The target is a KOW domain-containing protein from Streptomyces. Its binding site spans short stretches of strand and the neighbouring loops, mixing hydrophobic side chains with acidic and basic ones.

Target sequence: MSKNPGAAEPDHVPHTQEIGELRAGQRVTVTGKDTRGYSVTRTGRILAAPRKVMAQDWGKRVKRWRLHVSDEPDAMPAHSNSVATPLNATAELLPDA

Starting antibody Fv: VH: QVQLVQSGGGVVQPGRSLKLSCLASGYTFTDHAMNWVKQRPGRGLEWIGRINPKSGRTHYNQDFKDRFTISRDKSKNTLYLQMNSLRPEDTAVYYCARTLVTWLADWGQGTLVTVSS VL: DIQMTQSPSTLSASVGDRVTITCKASENIEDVLSWYQQKPGKAPKLLIYGASRLHTGVPSRFSGSGSGTDFTLTISSLQPDDFATYYCGQGYSNAITFGQGTKVEVK

Computed backbone of the complex, before any changes:
């Protein structure tokens, strides 16, 4: 069994960015909670800069980032494209396309 | 190189109808919302509405939704504006524009519509 | 609808001047604001998106700032090609709306 040394060098490592540094238009994959509190992973473009919100987490109010992420041609910020993350979360940056 | 090439303008009498066209090229037509924007002579920009070219879903400026209809033909990469019951205040240059994310990244050259008796 | 108010409506300037145009939204639009340039007889063209990001091919003398309701377009050193009308536009809500425009003209 031969090995493939170095095949997964830096150009295969996902680029990540802190949620608070994201801006409208960047294409990302991000995992967080939807408006009902269920886990969701969304892929698409950031529709507006993330903003801090107070969310419920098992009966406690916590600060989270709220994003809106979609590749739909007519998307605008809405519950259906919302994702809330912990403040220390990161997103995977994707190439423009 | 995104291109939006417009046609279909002209001089019409009040009460008549006109259909404007916008031929798109250089990108995947169904991936981006398409918009119509009105500019009266010497005035600012006024958004008419947009269409999701994948689904055909439209959203309109309330001022236009009763007389103007946006449509598209996916097989021809063409956006349309149907303008009915035209009035003198509809005299304007009409632009088509492509949405990239939430901004209007590409614009057609504009089509002049003149409504006069 | 979200109203966009630009200031000033007309601005007289000379080549080399620093030009500042402001745009105020009637409600929070986060950073979903764009700046467009239009010359007579021509279509508008995008300069800035996401409040502060330069569109491809736009000279670096253009910059944008702001978030929420208050936004600024700055031209650091006005060039002859920059005499034009500038519009802000928001894409945050269902209905895109534009400011009334700022005409930058020769002093």
């Amino acid at each position: 069994m031969s090995k493939n040394p170095g095949a997964a060098e830096p150009d295969h490592v996902p680029h990540t960015q802190e949620i608070g540094e994201l801006r409208a238009g960047q294409r990302v994959t991000v995992t967080g909670k939807d408006t009902r509190g269920y886990s969701v992973t969304r892929t698409g473009r950031i529709l507006a800069a993330p903003r801090k919100v107070m969310a419920q987490d098992w009966g406690k109010r916590v600060k989270r980032w709220r994003l809106h992420v979609s590749d739909e041609p007519d998307a605008m910020p809405a519950h259906s494209n919302s994702v809330a993350t912990p403040l220390n979360a990161t997103a995977e940056l994707l190439p423009d396309a | 190189q995104v291109q939006l090439v417009q046609s279909g303008g002209g001089v019409v009498q009040p009460g008549r109808s006109l259909k404007l066209s916008c031929l798109a090229s250089g990108y995947t037509f169904t991936d981006h919302a398409m918009n119509w924007v009105k500019q009266r002579p010497g005035r600012g920009l006024e958004w008419i509405g947009r269409i999701n070219p994948k689904s055909g879903r439209t959203h309109y400026n309330q001022d236009f939704k009763d007389r103007f209809t946006i449509s598209r033909d996916k097989s021809k990469n063409t956006l349309y504006l149907q303008m009915n019951s035209l009035r003198p205040e509809d005299t304007a240059v009409y632009y088509c524009a492509r949405t990239l994310v939430t901004w209007l990244a590409d614009w057609g050259q504009g089509t002049l519509v003149t409504v006069s008796s | 609808d979200i109203q966009m108010t630009q200031s000033p409506s007309t601005l007289s300037a000379s080549v080399g001047d620093r030009v500042t145009i402001t745009c105020k939204a009637s409600e929070n639009i986060e950073d979903v604001l764009s700046w467009y340039q239009q010359k007579p007889g021509k279509a508008p063209k995008l300069l800035i998106y996401g409040a502060s990001r330069l569109h491809t091919g736009v000279p670096s003398r253009f910059s944008g700032s702001g978030s929420g309701t208050d936004f600024t377009l700055t031209i650091s050193s006005l060039q002859p090609d920059d005499f034009a009308t500038y519009y802000c536009g928001q894409g945050y809500s269902n209905a895109i709306t534009f400011g009334q425009g700022t005409k930058v003209e020769v002093k």

Every structure and every effect on binding described here comes from computation, and none has been measured. Antibody residues are marked HC (heavy chain) or LC (light chain) and numbered sequentially along each chain; unmarked residues belong to the target.

In the starting design, CDR-H1 and CDR-H2 meet Pro73 and Asp74, while CDR-H3 covers Ala24, Gly25 and Leu47. The LC reaches Arg23, Ala48, Ala49, Arg51, Met76 and Pro77. Each mutant is made from, and compared with, the best design so far, called the current lead.

## Mutant 1

Changing HC lysine 54 to histidine and LC aspartate 31 to histidine is predicted to destabilize the complex. HC Lys54 only grazes Pro73, whereas LC Asp31 rests against Ala49 and hydrogen-bonds to its backbone. The LC mutation thus has more to disrupt, but the mutant cannot be placed reliably on the target, so the cause is uncertain.

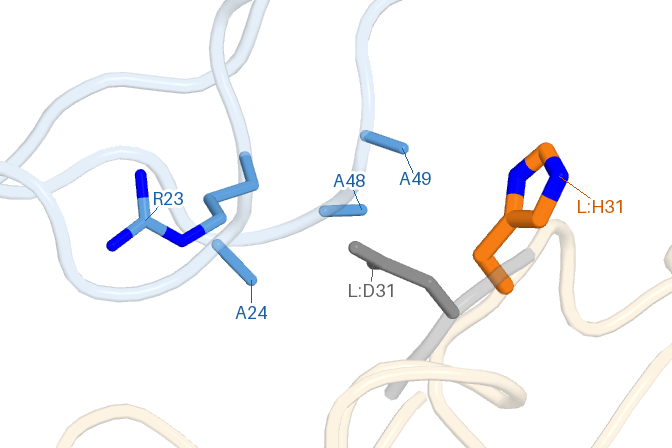
LC aspartate 31 to histidine near Arg23, Ala24, Ala48 and Ala49, with the old side chain gray, the new one orange and target residues blue. Only one of the repeated predictions is pictured each time, with dashes for its possible hydrogen bonds; the description keeps to bonds found in a majority of the models.

## Mutant 2

For HC threonine 102 to tryptophan with LC serine 93 to isoleucine, the predicted effect is strongly negative. HC Thr102 lies against Leu47, and LC Ser93 just reaches Met76. No dependable model of the new complex emerges. Both replacements are larger, so crowding is a plausible cause.

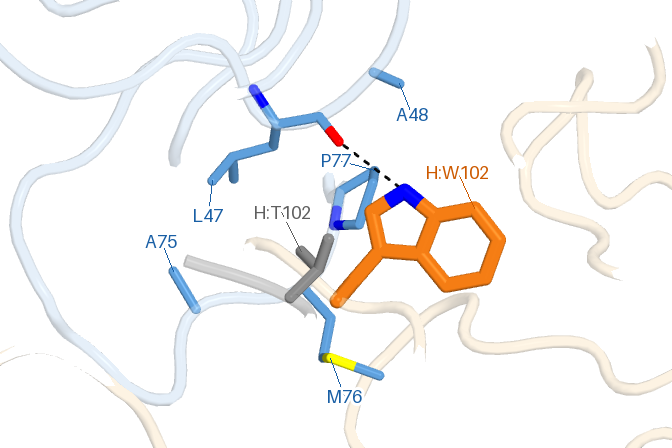
HC threonine 102 to tryptophan, with Leu47, Ala48 and Met76.

## Mutant 3

Together, HC serine 55 to lysine and HC leucine 100 to lysine are predicted to stabilize the complex, and this mutant becomes the current lead. HC Ser55 has no lasting target contact, but the longer, positively charged lysine forms a salt bridge with Glu72. HC position 100 makes no steady contact with either side chain. The bridge is the likelier explanation, although the mutations are not tested separately.

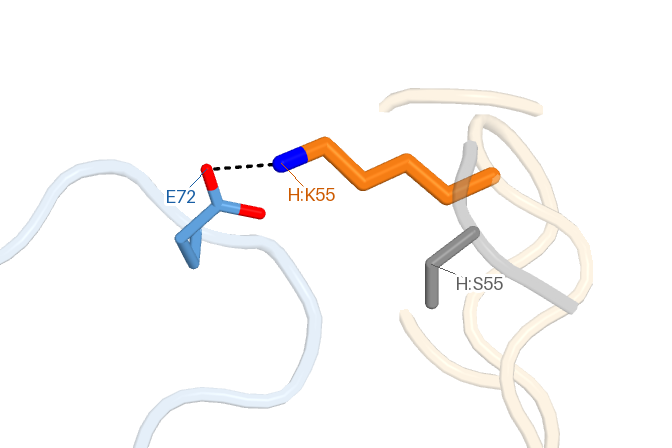
HC serine 55 to lysine, with Glu72.

## Mutant 4

HC threonine 99 to serine is paired with LC tyrosine 92 to glycine. The predicted effect is positive, and both are carried forward. Neither residue at HC position 99 engages the target, while LC position 92 trades packing against Pro77 for a faint touch on Met76.

Elsewhere, HC Asn52 gains a hydrogen bond to Glu72 and HC His59 one to Asp74. Against this, HC Lys100 approaches the like-charged Arg45, and HC Ala33 loses its packing with Asp74. LC Arg53 leaves Arg23, giving up both packing and a possible repulsion. The mutated residues' own contacts do not explain the gain, which may reflect a resettling of the whole interface.

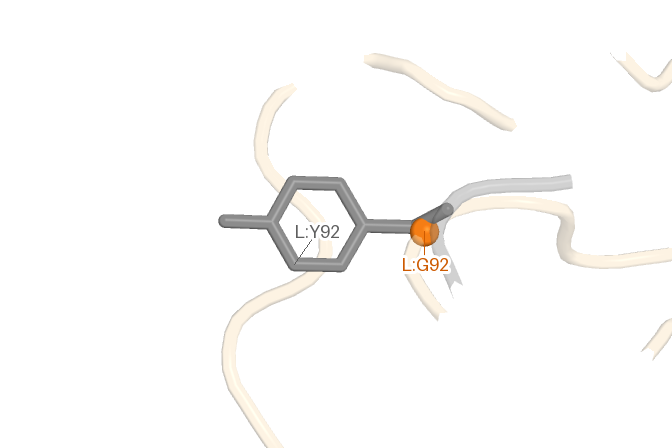
LC tyrosine 92 to glycine, with the old binder laid onto the new pose and no target residue near enough to draw.

## Mutant 5

Mutating HC proline 53 to tyrosine and HC tryptophan 103 to leucine is predicted to destabilize the complex severely. HC Pro53 lightly touches Pro73, and HC Trp103 covers Ala24 and Gly25. The mutant has no reliable binding geometry. Leucine may cover these small residues less well than a broad indole ring, and removing proline may loosen CDR-H2.

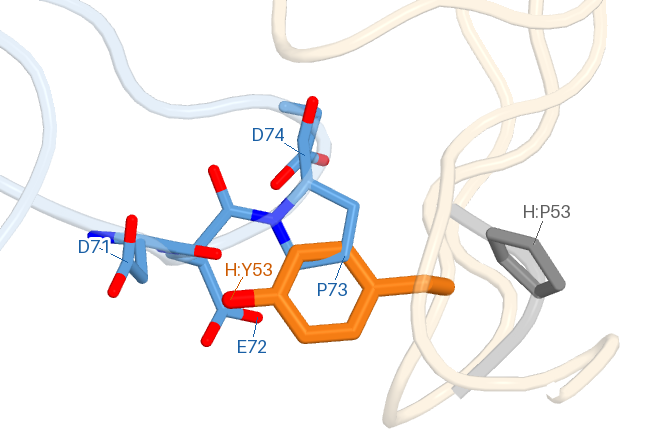
HC proline 53 to tyrosine, laid onto the earlier design's pose beside Asp71, Glu72, Pro73 and Asp74.

## Mutant 6

With HC aspartate 31 to asparagine and LC aspartate 31 to threonine, the predicted effect is negative. In the current lead, LC Asp31 sits against Ala24 and Ala49 and hydrogen-bonds to both backbones; threonine keeps none of this. HC position 31 moves from marginal contact with Asp71 and Pro73 to a hydrogen bond with the Ala97 backbone. That gain apparently cannot offset the loss of the LC carboxylate, a good acceptor for backbone NH groups.

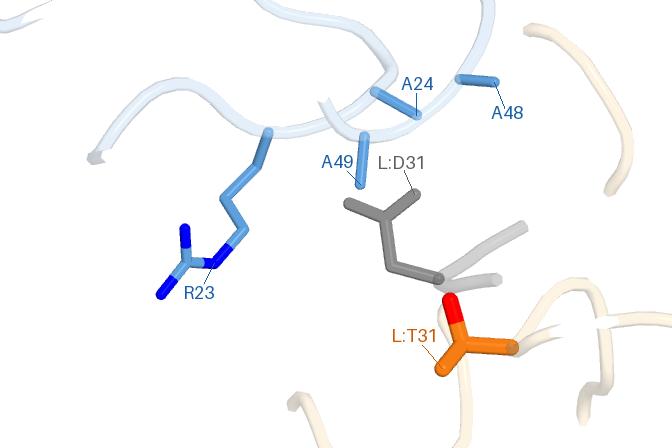
LC aspartate 31 to threonine, with Arg23, Ala24, Ala48 and Ala49.

## Mutant 7

HC threonine 30 to serine and HC valine 101 to isoleucine leave predicted stability essentially unchanged, so the current lead stands. HC position 30 still skims Pro73, and HC Ile101 lies against Arg45 and Leu47 as valine does. Both conservative changes preserve their contacts, and the bond from HC His59 to Asp74 disappears without evident cost.

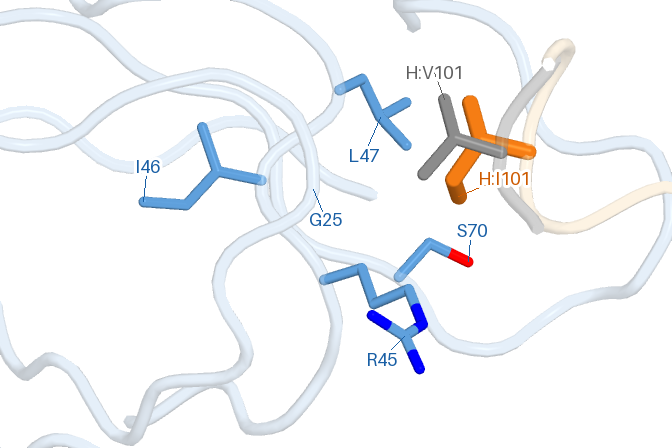
HC valine 101 to isoleucine, with Gly25, Arg45 and Leu47.

## Mutant 8

Combining HC aspartate 31 to serine with HC asparagine 52 to proline has a strongly negative predicted effect. HC Asp31 is peripheral, but HC Asn52 hydrogen-bonds to Glu72 and Asp74 and nestles against Pro73 and Asp74. Proline lacks the amide for those bonds and restricts the backbone. It is the likelier cause, though the new contacts cannot be modelled with confidence.

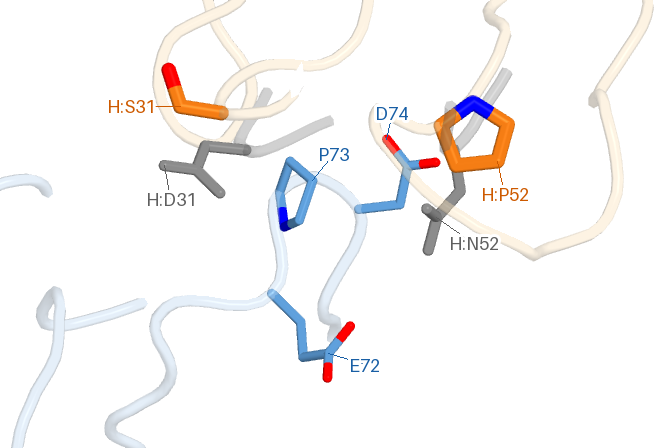
HC asparagine 52 to proline and HC aspartate 31 to serine, with Glu72, Pro73 and Asp74.

## Mutant 9

HC asparagine 52 to phenylalanine, together with HC valine 101 to tyrosine, is predicted to destabilize the complex greatly. Phenylalanine cannot reproduce the hydrogen bonds to Glu72 and Asp74, and tyrosine may be too large for the spot by Arg45 and Leu47 that accepts valine or isoleucine. Without a trustworthy model of the mutant, both remain conjectures.

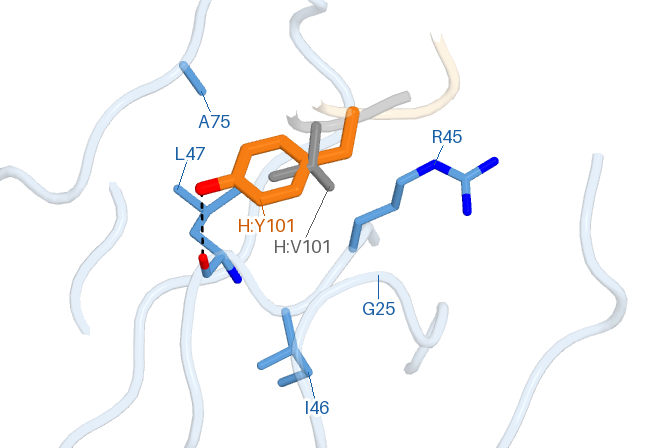
HC valine 101 to tyrosine, with Gly25, Arg45 and Leu47.

## Mutant 10

For HC aspartate 31 to proline and HC arginine 50 to proline, the predicted effect is about neutral, and neither is kept. HC Pro31 still brushes Pro73, and HC position 50 loses only slight contacts with Asp74 and Met76. LC Asn28 picks up contacts with Arg51, while HC Trp103 slips off Gly25. Both mutated side chains seem to contribute little in this lead.

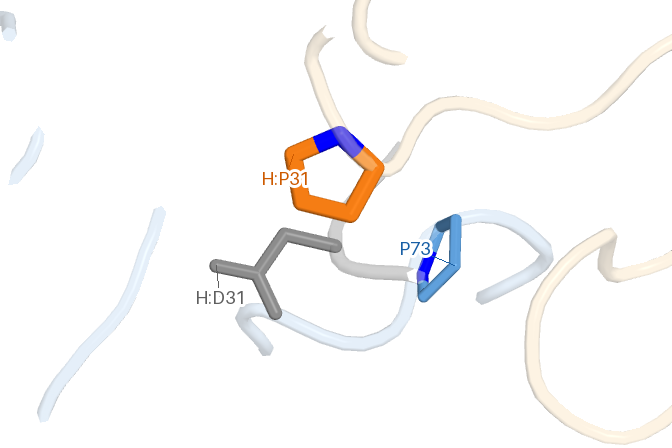
HC aspartate 31 to proline, with Pro73.

## Mutant 11

Changing LC glycine 50 to tyrosine and LC asparagine 94 to lysine is predicted to destabilize the complex sharply. The tyrosine presses against Arg23 and Ala24, where glycine hardly reaches Ala24, and the lysine loses a light contact with Met76. Meanwhile, LC Asp31 loses its bond to the Ala24 backbone and LC Glu30 leaves Ala48. The added ring may win its contacts by displacing more valuable ones.

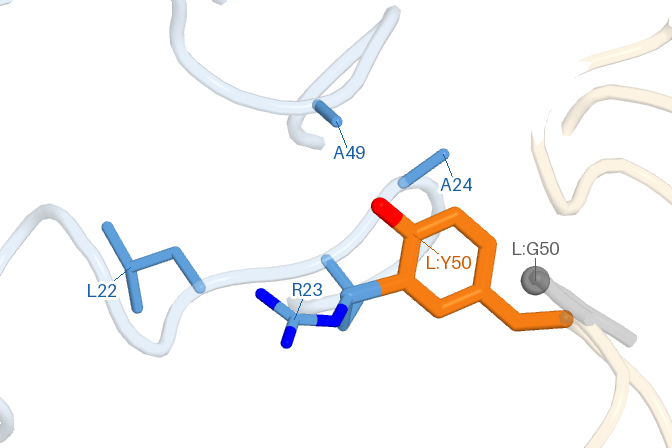
LC glycine 50 to tyrosine, with Leu22, Arg23, Ala24 and Ala49.

## Mutant 12

HC threonine 30 to leucine with HC alanine 33 to phenylalanine has a large negative predicted effect. HC Thr30 is at the edge of Pro73, while HC Ala33 sits directly against it. The mutant's position on the target is unresolved, but a phenyl ring probably cannot fit where a methyl group does.

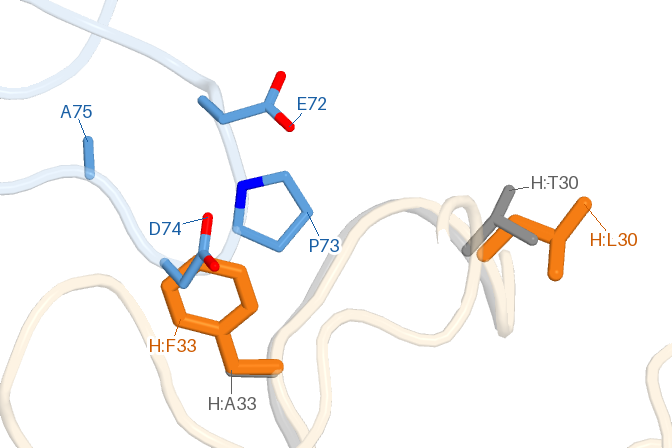
HC alanine 33 to phenylalanine and HC threonine 30 to leucine, laid onto the earlier design's pose beside Glu72, Pro73, Asp74 and Ala75.

## Mutant 13

The pairing of HC aspartate 31 to asparagine with LC aspartate 31 to serine is predicted to destabilize the complex. HC Asn31 again bonds to the Ala97 backbone, while LC Ser31 lets go of Ala24 and Ala49. Its neighbours LC Glu30 and LC Val32 also lose Ala48. As in mutant 6, a short hydroxyl side chain appears a poor substitute for the carboxylate.

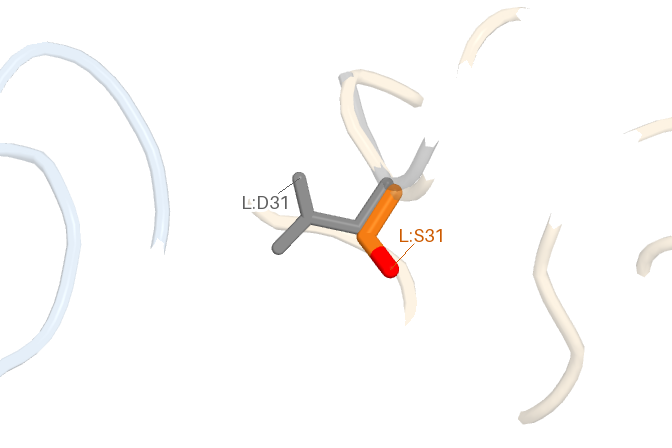
LC aspartate 31 to serine, with the old binder laid onto the new pose and no target residue near enough to draw.

## Mutant 14

When LC aspartate 31 to valine accompanies LC asparagine 94 to valine, the predicted effect is strongly negative. LC position 94 keeps its faint contact with Met76, but LC Val31 makes no steady contact, and the flanking residues again lose Ala48. The losses cluster in CDR-L1, suggesting that the aspartate's hydrogen bonds hold this loop against the target.

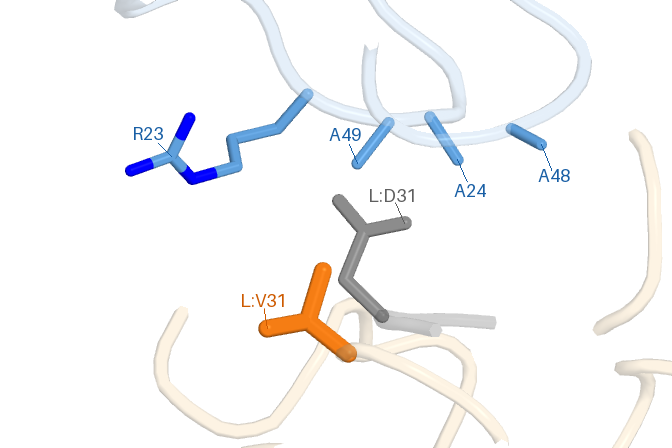
LC aspartate 31 to valine, with Arg23, Ala24, Ala48 and Ala49.

## Mutant 15

HC asparagine 52 to histidine and HC arginine 57 to lysine are jointly predicted to destabilize the complex. Histidine keeps the packing and the bond to Glu72, but not the bond to Asp74. Lysine preserves the charge of HC Arg57 yet loses its salt bridge with Asp74, perhaps for lack of reach. The HC His59 bond goes too, so Asp74 is stripped of polar partners by seemingly mild mutations.

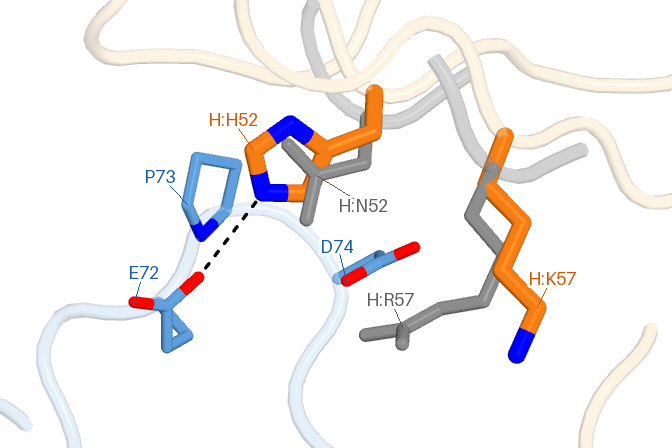
HC asparagine 52 to histidine and HC arginine 57 to lysine, with Glu72, Pro73 and Asp74.

## Mutant 16

For HC arginine 57 to leucine with LC aspartate 31 to isoleucine, the predicted effect is severely negative. These hydrocarbon side chains can supply neither the salt bridge to Asp74 nor the hydrogen bonds to Ala24 and Ala49. No convincing bound arrangement is found, consistent with weakening both chains' hold at once.

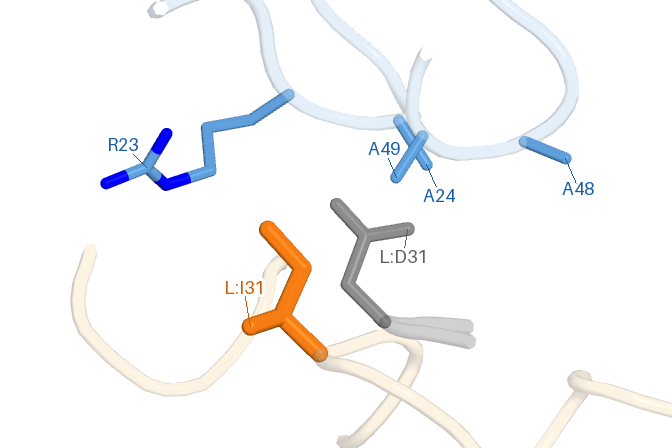
LC aspartate 31 to isoleucine, with Arg23, Ala24, Ala48 and Ala49.

## Mutant 17

Mutating LC glycine 92 to tyrosine and LC alanine 95 to proline is predicted to stabilize the complex, and both enter the current lead. Where glycine only skims Met76, the restored tyrosine lies against Ala48 and Pro77 and hydrogen-bonds to Arg51. HC Arg50 now engages Met76 and the Asp74 backbone, and HC Lys100 moves away from Arg45.

LC position 95 has no steady contact before or after, but proline may stiffen CDR-L3 and help position the ring. Mutant 4 improves while removing this same tyrosine, so its value may depend on context, or the partner mutations may account for the gains.

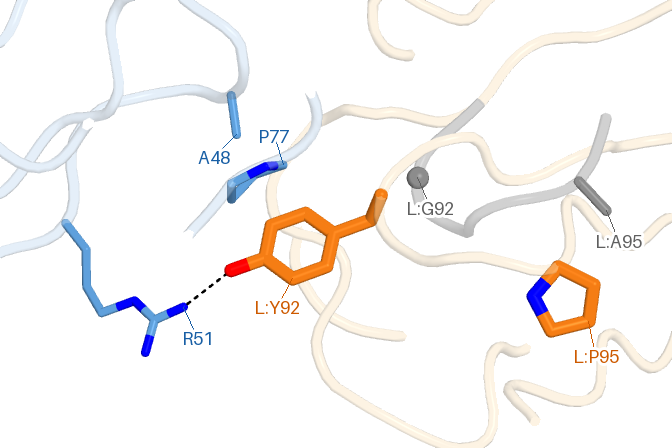
LC glycine 92 to tyrosine and LC alanine 95 to proline, with Ala48, Arg51 and Pro77.

## Mutant 18

HC asparagine 52 to serine with LC tyrosine 92 to histidine is predicted to destabilize the complex greatly. Serine still touches Asp74 but loses Pro73 and the hydrogen bonds to Glu72 and Asp74. Histidine only grazes Ala48, Met76 and Pro77 and makes no bond to Arg51. HC Arg50 and HC Arg57 also lose contacts. Both replacements may simply be too short.

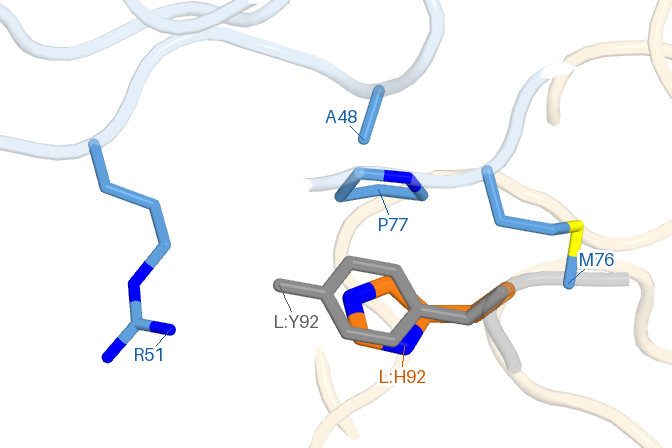
LC tyrosine 92 to histidine, with Ala48, Arg51, Met76 and Pro77.

## The final design

Mutant 17 is the best design overall, with a complex predicted to be far more stable than the starting one. It carries HC serine 55 to lysine, HC threonine 99 to serine, HC leucine 100 to lysine and LC alanine 95 to proline.

Final sequence: VH: QVQLVQSGGGVVQPGRSLKLSCLASGYTFTDHAMNWVKQRPGRGLEWIGRINPKKGRTHYNQDFKDRFTISRDKSKNTLYLQMNSLRPEDTAVYYCARSKVTWLADWGQGTLVTVSS VL: DIQMTQSPSTLSASVGDRVTITCKASENIEDVLSWYQQKPGKAPKLLIYGASRLHTGVPSRFSGSGSGTDFTLTISSLQPDDFATYYCGQGYSNPITFGQGTKVEVK

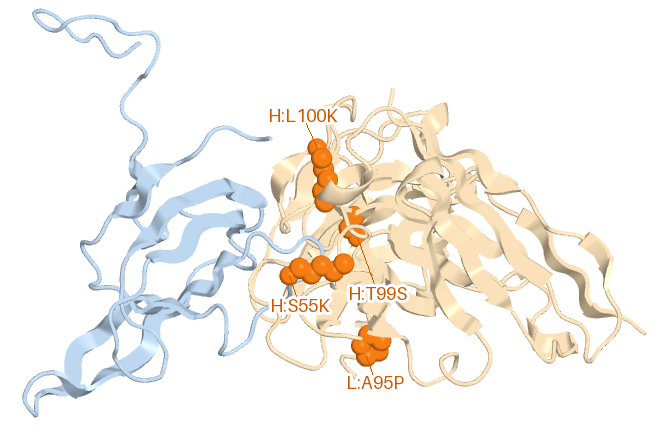
The whole final complex, with the target pale blue, the binder pale orange and side chains that differ from the start as orange spheres.

## What this target wants

The predictions favor hydrogen-bond donors and positive charge around Glu72 and Asp74, supplied by HC Asn52, HC Lys55 and HC Arg57. At a second anchor, they favor the LC Asp31 carboxylate against the backbones of Ala24 and Ala49, with LC Glu30 pairing with Arg51. Every mutant replacing HC Asn52, HC Arg57 or LC Asp31 fares worse, though each carries another mutation too.

On the nonpolar surfaces, the models favor valine or isoleucine at HC position 101 against Leu47, HC Trp103 over Ala24, and LC Tyr92 across Ala48 and Pro77 when accompanied by LC Pro95. They argue against bulky rings at HC positions 33 and 102 and LC position 50, and against shortening the polar anchors or making them hydrophobic. Peripheral sites such as HC positions 30 and 31 appear to accept some change, but a new contact is unlikely to pay if it costs an anchor.